The surface covered by the binder lay mostly near the N-terminus of the target, a ParE-like toxin domain-containing protein from a Dehalococcoidia bacterium. Helices supplied most of it, presenting aromatic and aliphatic side chains alongside charged ones, and a neighbouring strand offered backbone groups for hydrogen bonding. The binder was a nanobody (VHH). Every structure and binding outcome here came from prediction, and nothing was measured.

Target sequence: MKSRTEARFWRAVDRLTPEVRRRAGIAFRQFSEDPSTRSLEFKKVGEPSLCSVRVTDAVRALGYLEGDTITWFWIGLHDEYIRRIRTS

Starting nanobody: QVQLQESGGGLVQAGGSLRLSCAASGTIFSLYDMGWYRQAPGKERELVAGILNFGLTAYADSVKSRFTISRDNAKNTVYLQMNSLKPEDTAVYYCAARLVRDPSKTYWGQGTQVTVSS

In silico complex, binder last:
Amino acid sequence: MKSRTEARFWRAVDRLTPEVRRRAGIAFRQFSEDPSTRSLEFKKVGEPSLCSVRVTDAVRALGYLEGDTITWFWIGLHDEYIRRIRTS
Amino acid sequence: QVQLQESGGGLVQAGGSLRLSCAASGTIFSLYDMGWYRQAPGKERELVAGILNFGLTAYADSVKSRFTISRDNAKNTVYLQMNSLKPEDTAVYYCAARLVRDPSKTYWGQGTQVTVSS
């Protein structure tokens, strides 16, 4: 599975604290090695192919899976994640 | 002070390939997101490809599937593999290092010319 990012994902990463950014690095390296890693909780959460991974208890990332490529567009706090998956 | 040295540019026929390298010195490489930009005559400098310090990548639509950015943190080097080159890819290519903690701090290389002949 290949990962890509959008510019808005980069801006979201820029807003993270240093510790959360470090945890994001660990999560995305694990994802590149094995997307089924249990701690990632990688799953479909909306249509047409909205997927999420867990970065920390409080932080999630969202992407659209198309074929063998996931395009990450958002990373942030759980409250905003809930709002985003409700409106998909 | 961060210093960036590009290499690997040159003249190539359409359909050909080039690999650009950018060696970084004077800093801790893992503190930077890296990128390749290009500027053709009369045009604005545009992002070609970027790579976050933890390895996720982004590409301009015009080059996706043909170009691949990668980084080797052990060698303090970022690469751009350019395949299926087109005359429209002709430009000066610049390596950029953007400080993760302060993205307004961006350092630039001198640039390397890539010329794609038809």
């Amino acid at each position: 599975m290949k990962s890509r990012t959008e510019a808005r994902f980069w801006r979201a990463v820029d807003r993270l604290t240093p510790e959360v950014r470090r945890r994001a690095g660990i999560a995305f390296r694990q994802f590149s090695e094995d997307p089924s890693t249990r701690s990632l909780e990688f799953k479909k959460v909306g249509e047409p192919s909205l997927c999420s991974v867990r970065v920390t208890d409080a932080v999630r990332a969202l992407g659209y899976l198309e074929g063998d490529t996931i395009t990450w567009f958002w990373i942030g706090l759980h409250d905003e994640y809930i709002r985003r998956i409700r409106t998909s | 002070q961060v210093q960036l040295q590009e290499s690997g540019g040159g003249l190539v026929q359409a359909g050909g390939s080039l690999r650009l390298s950018c060696a970084a010195s004077g800093t801790i490489f893992s503190l930077y997101d890296m990128g390749w930009y290009r500027q053709a005559p009369g045009k604005e400098r545009e992002l070609v490809a970027g790579i976050l310090n933890f390895g996720l990548t982004a590409y301009a639509d015009s080059v996706k599937s043909r170009f691949t950015i990668s980084r080797d943190n052990a060698k303090n080097t970022v690469y751009l593999q350019m395949n299926s080159l087109k005359p429209e890819d002709t430009a000066v290519y610049y390596c950029a290092a953007r400080l993760v903690r302060d993205p307004s701090k961006t350092y630039w290389g001198q640039g390397t010319q890539v010329t794609v002949s038809s």

Numbering ran sequentially along each chain, without an antibody scheme. At the outset, the nanobody's CDR2 loop laid L52, F54, L56 and A58 over a largely hydrophobic patch that included target F9, W10, V13 and F28, while its T57 paired backbone to backbone with target T5. Binder D33 formed a salt bridge with target R21, as did binder R98 with target D14. Each mutant was built on, and compared with, the best design so far, called the parent sequence.

T106M, in CDR3, was predicted to be neutral. Neither the small polar threonine nor the longer, more hydrophobic methionine kept a contact with the target, so there was little to gain or lose. The parent sequence was retained.

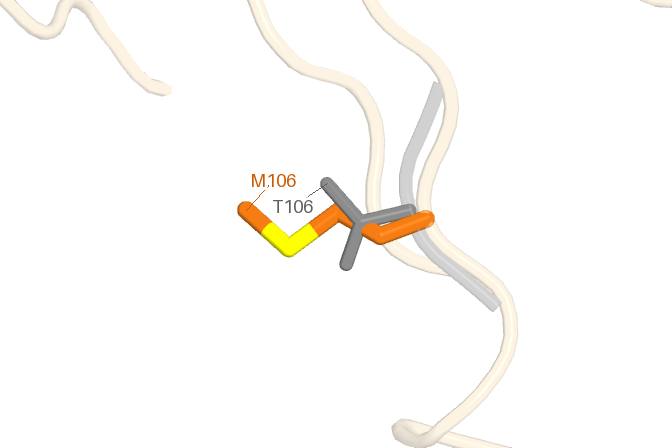
T106M, with no target residue near enough to draw; close-ups show the old side chain in gray, the new one in orange and target residues in blue. Here and below, any dashes link polar atoms that lie close in one sampled model; the text goes by what most predictions agree on, which may be fewer bonds.

F54T, in CDR2, gave a far lower predicted affinity and was dropped. The phenylalanine had rested against target V13, R21, G25 and F28, whereas the threonine mutant could not be placed reliably on the target. A helical glycine such as G25 leaves room for a partner's ring, and threonine was probably too small to fill that space.

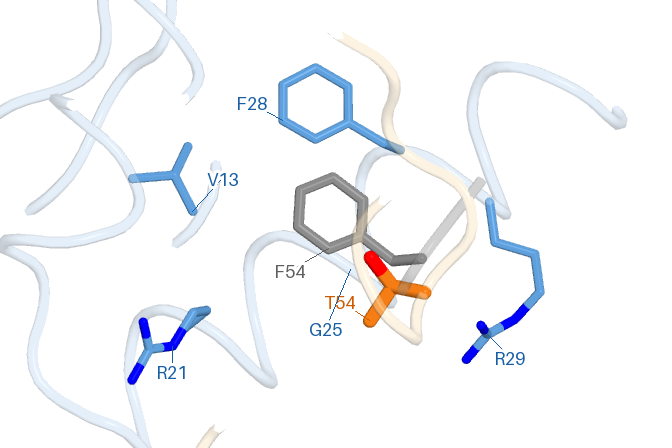
F54T beside target V13, R21, G25, F28 and R29.

The CDR3 mutation R98L was predicted to be strongly deleterious. Arginine had supplied the salt bridge to target D14, and with leucine no dependable binding arrangement emerged. Leucine has neither the reach nor the positive charge to engage that carboxylate, which plausibly accounted for the loss. R98 stayed.

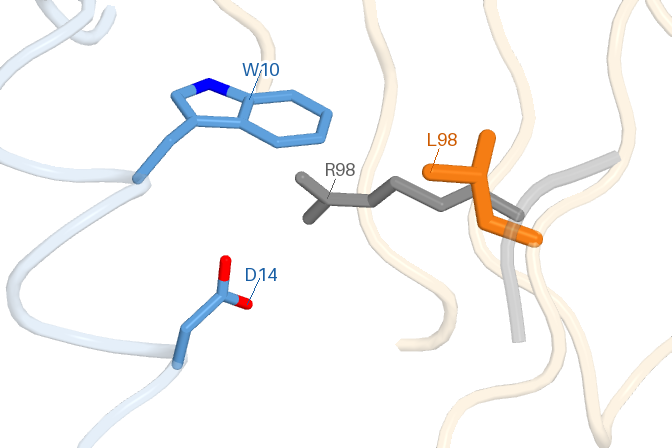
R98L with target W10 and D14.

The next mutant combined L52F and N53S in CDR2 with R101Y and T106M in CDR3, and its predicted affinity was higher. Binder F52 kept the leucine's contacts with target F9 and W10 and also reached V13. Binder S53 preserved the hydrogen bond to target R21 and added a backbone hydrogen bond with target R29. In CDR3, Y101 only grazed target P18, where arginine had made no lasting contact, and M106 remained off the interface.

The framework joined in as well: binder Y37 hydrogen-bonded to target W10, and binder L47 settled against target A7 and W10. The like charges of binder D33 and target D14 were no longer close, although binder F54 lost target V13 and binder L56 lost target F9. Fuller packing around the target's tryptophan may have helped, but no single mutation could be credited. All four entered the new parent sequence.

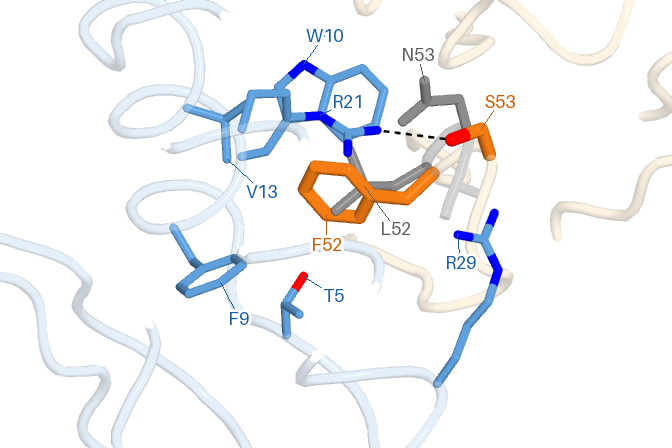
L52F and N53S among target T5, F9, W10, V13, R21 and R29.

With D33E, in CDR1, predicted affinity was lower. Both acids lay against target W10 and formed a salt bridge with target R21, so the difference appeared in their neighbours. That arginine lost its hydrogen bond to binder S53 and its packing with binder F54 and V100, gaining only a backbone hydrogen bond with V100. The extra methylene may have shifted a side chain on which several binder residues depended. Aspartate was kept.

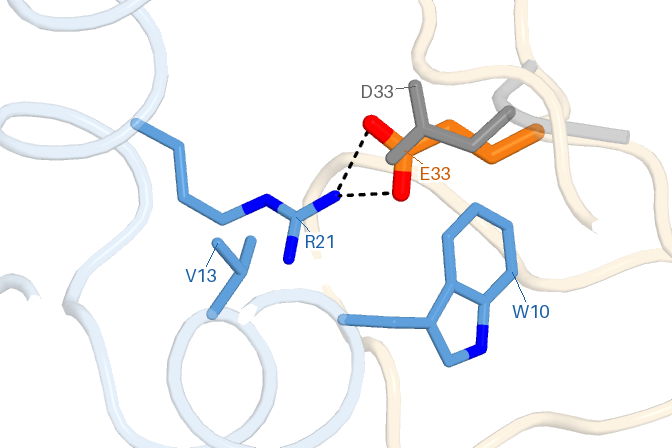
D33E next to target W10, V13 and R21.

K105R, in CDR3, left predicted affinity about the same and was not adopted. The exchange preserved the positive charge, and neither side chain engaged the target consistently.

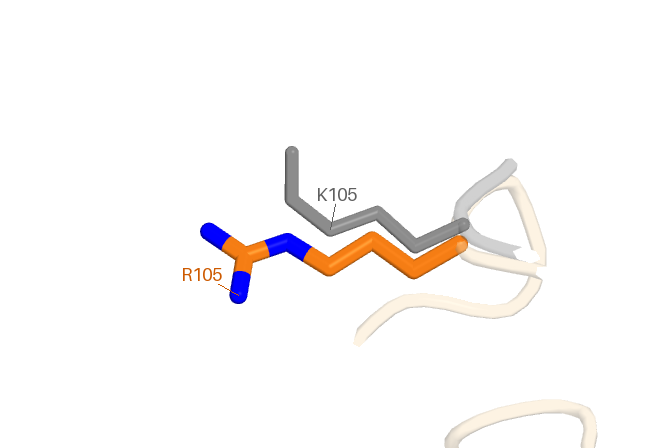
K105R, with no target residue close enough to show.

L99D, also in CDR3, was predicted to be beneficial. Neither leucine nor aspartate held a contact with the target, so the contacts did not explain the gain. An effect on loop conformation or overall charge was conceivable, but remained a guess. The mutation became part of the parent sequence.

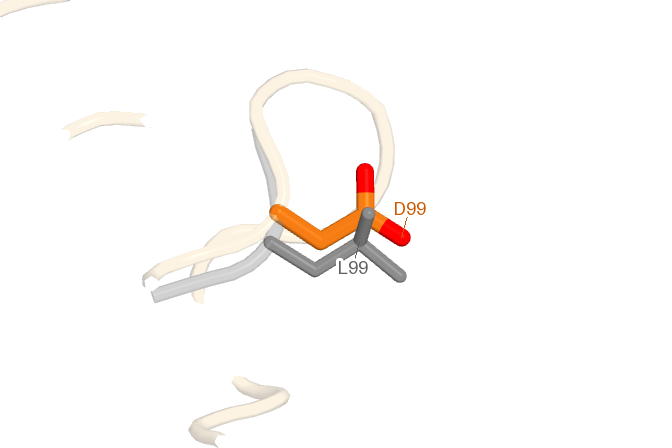
L99D, with no target residue within drawing range.

Predicted affinity was far lower for R98W in CDR3. In this parent sequence, the arginine lay along target W10 and V13, hydrogen-bonded to the W10 backbone and paired with target D14. The tryptophan mutant yielded no trustworthy complex and was discarded. Together with the leucine result, this suggested that hydrophobic bulk could not replace a long, flexible side chain with a charged tip.

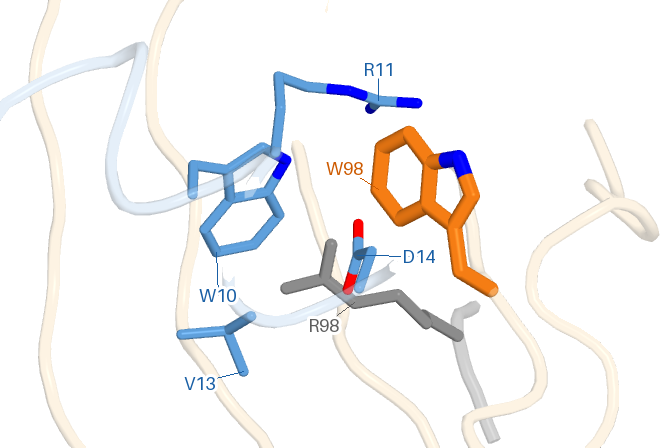
R98W with target W10, R11, V13 and D14.

The CDR1 mutation I28T was predicted to be neutral. It replaced one branched side chain with a more polar one at a position that made no persistent target contact in either form. The parent sequence did not change.

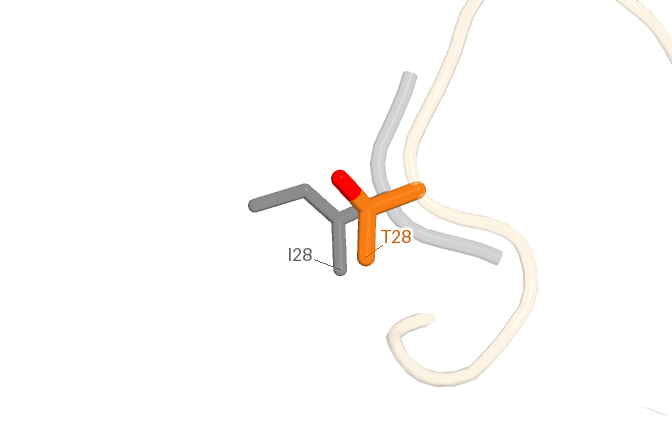
I28T, with no target residue near enough to appear.

D33V and M34V in CDR1, together with F52Y and F54I in CDR2, were predicted to be strongly deleterious. Binder D33 had paired with target R21, and binder M34 had just brushed target W10. The ring of binder F52 had covered target T5, F9, W10 and V13, and that of F54 had covered target R21, G25, F28 and R29. The mutant had no reliable placement. Removing a salt bridge, adding a hydroxyl to a hydrophobic contact and losing a ring were all plausible costs, but they could not be separated. None of these mutations was kept.

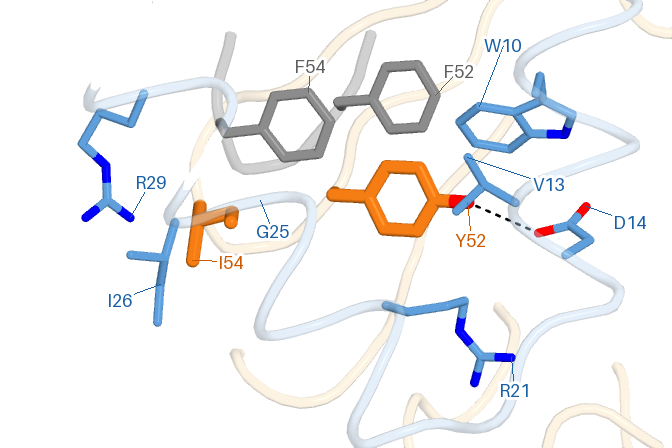
F52Y and F54I amid target W10, V13, D14, R21, G25, I26 and R29.

A mutant carrying S53N, F54L and Y59F in CDR2 and V100A in CDR3 had a much lower predicted affinity. Binder N53 still hydrogen-bonded to target R21 but lacked the backbone bond with R29, and binder L54 touched target G25 and R29 without reaching R21 or F28. Binder position 59 remained marginal, skimming target T5 and A7 and now also E6. Binder A100 traded packing against target R21 for a backbone hydrogen bond. The reduced coverage at position 54 was consistent with F54T, although its share of the loss was not isolated. The parent sequence stood.

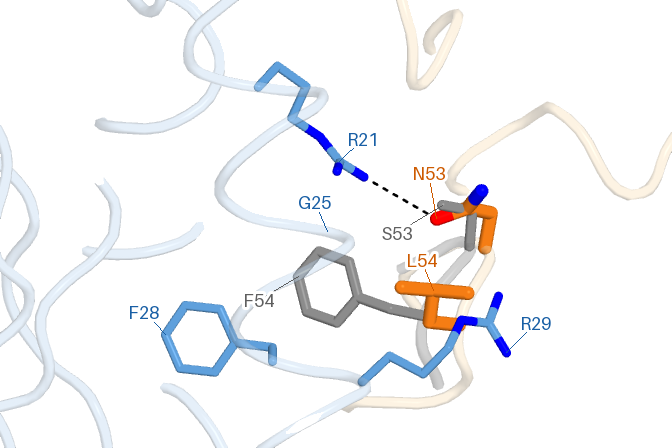
F54L and S53N with target R21, G25, F28 and R29.

F52N, in CDR2, was predicted to be highly deleterious and was rejected. The ring had spanned target T5, F9, W10 and V13, and without it the binding arrangement became uncertain. A small amide that prefers water or hydrogen-bond partners was probably a poor match for this mostly nonpolar patch.

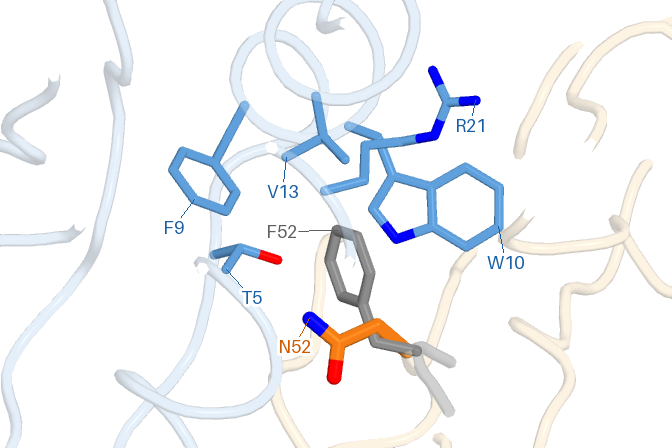
F52N facing target T5, F9, W10, V13 and R21.

K105R was tried again, now in the parent sequence containing D99, and predicted affinity was essentially unchanged. As before, neither lysine nor arginine at this CDR3 position held on to the target, and lysine remained.

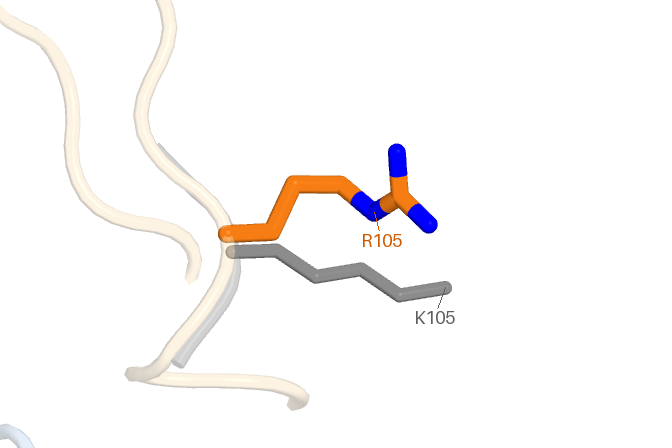
K105R, with no target residue close enough to be included.

For F52A in CDR2, predicted affinity was far lower. Alanine removed the ring that had lain on target T5, F9, W10 and V13, and no convincing complex was obtained. Because alanine adds no polar group, lost hydrophobic bulk was a likely explanation for both this mutant and F52N. That reading also fitted the starting design, in which leucine had supported an interface. F52 was retained.

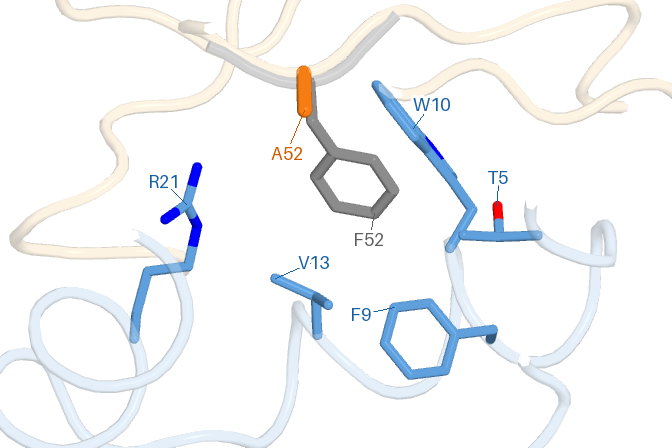
F52A, laid onto the parent sequence's pose, with target T5, F9, W10, V13 and R21.

S53T, L56K and A58V in CDR2, combined with S104N in CDR3, were predicted to be severely deleterious. In the parent sequence, S53 had hydrogen-bonded with target R21 and R29, L56 had lain against target S3, T5 and F28, A58 had met target W10, and S104 had lightly touched target D14. The mutant could not be positioned with confidence. A charge beside the target's phenylalanine or extra bulk beside its tryptophan might have contributed, but the cause was unresolved. The whole set was discarded.

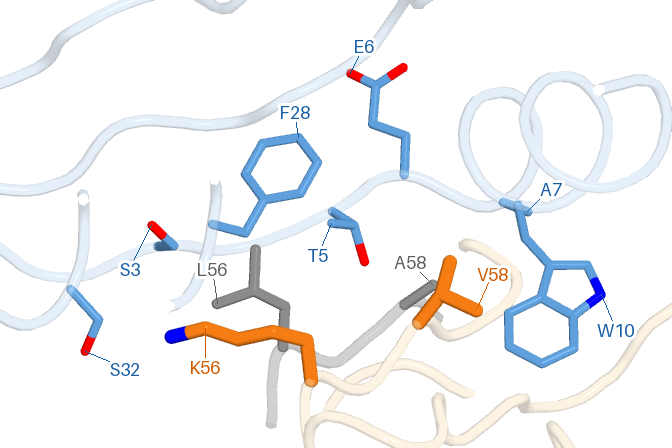
L56K and A58V near target S3, T5, E6, A7, W10, F28 and S32.

P103H, in CDR3, produced no appreciable change in predicted affinity. Proline had rested on target V13, D14 and R21. Histidine kept the D14 contact and hydrogen-bonded to the backbone of target V13 and D14, while binder R98 gained packing against D14. The new polar contacts apparently just balanced the lost packing, perhaps because hydrogen-bonding groups must first give up water. Proline stayed in the parent sequence.

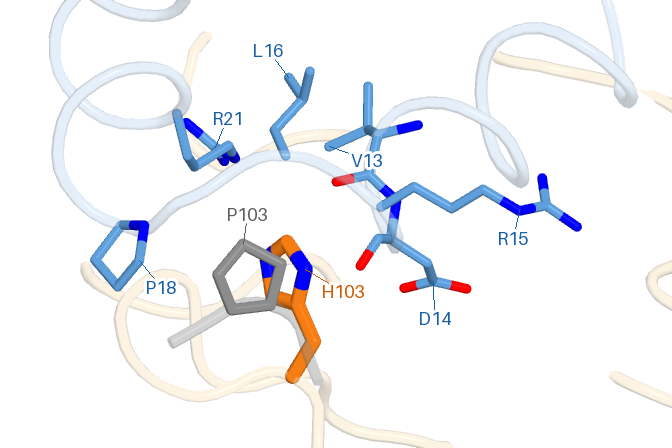
P103H alongside target V13, D14, R15, L16, P18 and R21.

In CDR2, S53D was predicted to be neutral. Serine's hydrogen bond to target R21 gave way to salt bridges with target R21 and R29, and the backbone bond with R29 persisted. The charges were complementary, but the cost of desolvating them may have cancelled their attraction. The mutation was not carried forward.

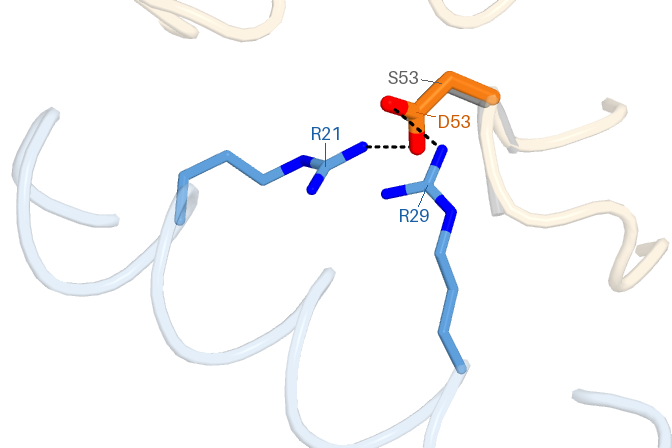
S53D with target R21 and R29.

A58I, also in CDR2, led to a much lower predicted affinity. Alanine had contacted only target W10, whereas isoleucine touched target T5, E6 and A7 as well, and binder R98 gained packing on target D14. However, binder Y37 lost its hydrogen bond to target W10, binder L47 lost target A7, and binder F54 lost target R29. The larger side chain probably acted as a wedge, making contacts of its own at the expense of the surrounding fit. Alanine was kept.

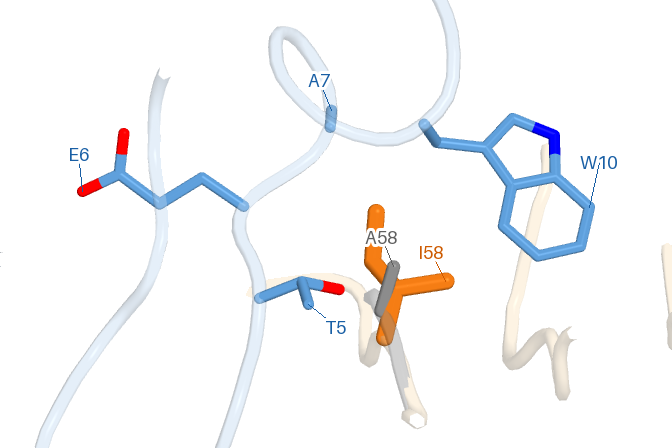
A58I against target T5, E6, A7 and W10.

With V100P, in CDR3, predicted affinity was higher. Valine had leaned on target R21, while proline made no sustained target contact. Elsewhere, binder P103 gained packing with target T17 and binder A58 lost its contact with target W10. Proline restricts the backbone and may have favored a suitable loop shape, though the contacts alone did not account for the improvement. The mutation was adopted.

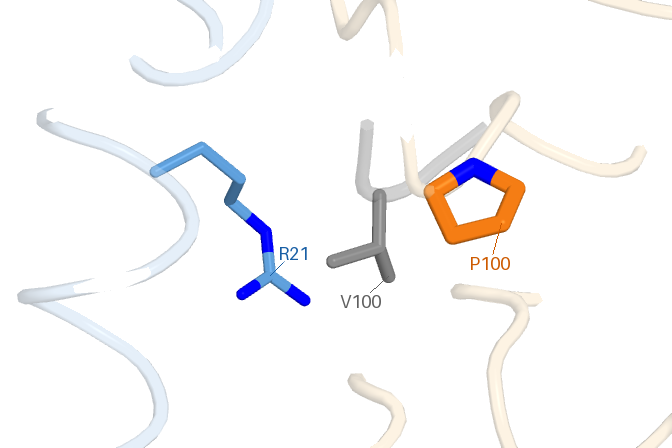
V100P near target R21.

This last mutant was the best design overall, with a predicted affinity far higher than that of the starting nanobody. It carried L52F, N53S, L99D, V100P, R101Y and T106M, and its interface was predicted with confidence.

Final nanobody: QVQLQESGGGLVQAGGSLRLSCAASGTIFSLYDMGWYRQAPGKERELVAGIFSFGLTAYADSVKSRFTISRDNAKNTVYLQMNSLKPEDTAVYYCAARDPYDPSKMYWGQGTQVTVSS

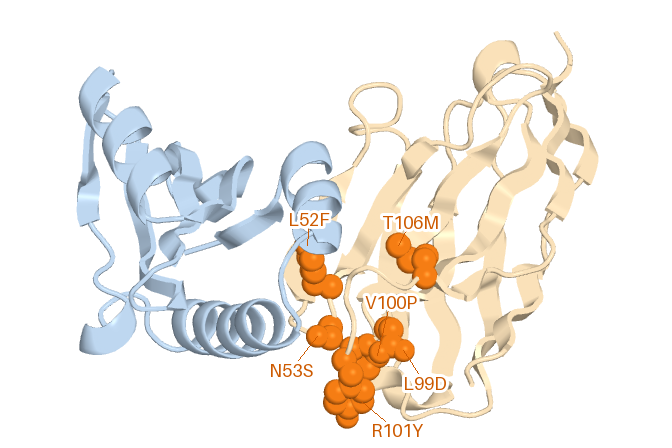
The final complex, with the target in pale blue, the binder in pale orange and the side chains that differ from the start as orange spheres.

Taken together, the predictions favored large hydrophobic side chains at binder positions 52 and 54, with phenylalanine at both in the best design: one ring over target F9, W10 and V13, the other over target G25 and F28 and the flanking arginines. They also favored arginine at binder position 98 to reach target D14, and aspartate rather than glutamate at 33 to pair with target R21. Position 53 accepted either serine or aspartate as a further partner for that arginine. Around this core, binder Y37 and L47 met target W10, L56 covered target F28, and P103 lay by target V13 and P18, while the backbones of binder T57 and S104 bonded to those of target T5 and D14, respectively. In CDR3, aspartate at 99 and proline at 100 were favored despite making no steady contact themselves.

The changes to avoid, according to the predictions, were small or polar replacements for either phenylalanine, hydrophobic replacements for R98, a longer acid at 33 and a bulky branched residue at 58. Extra polar contacts at binder positions 53 and 103 brought no predicted advantage, and the substitutions tried singly at 28, 105 and 106 were predicted to be neutral.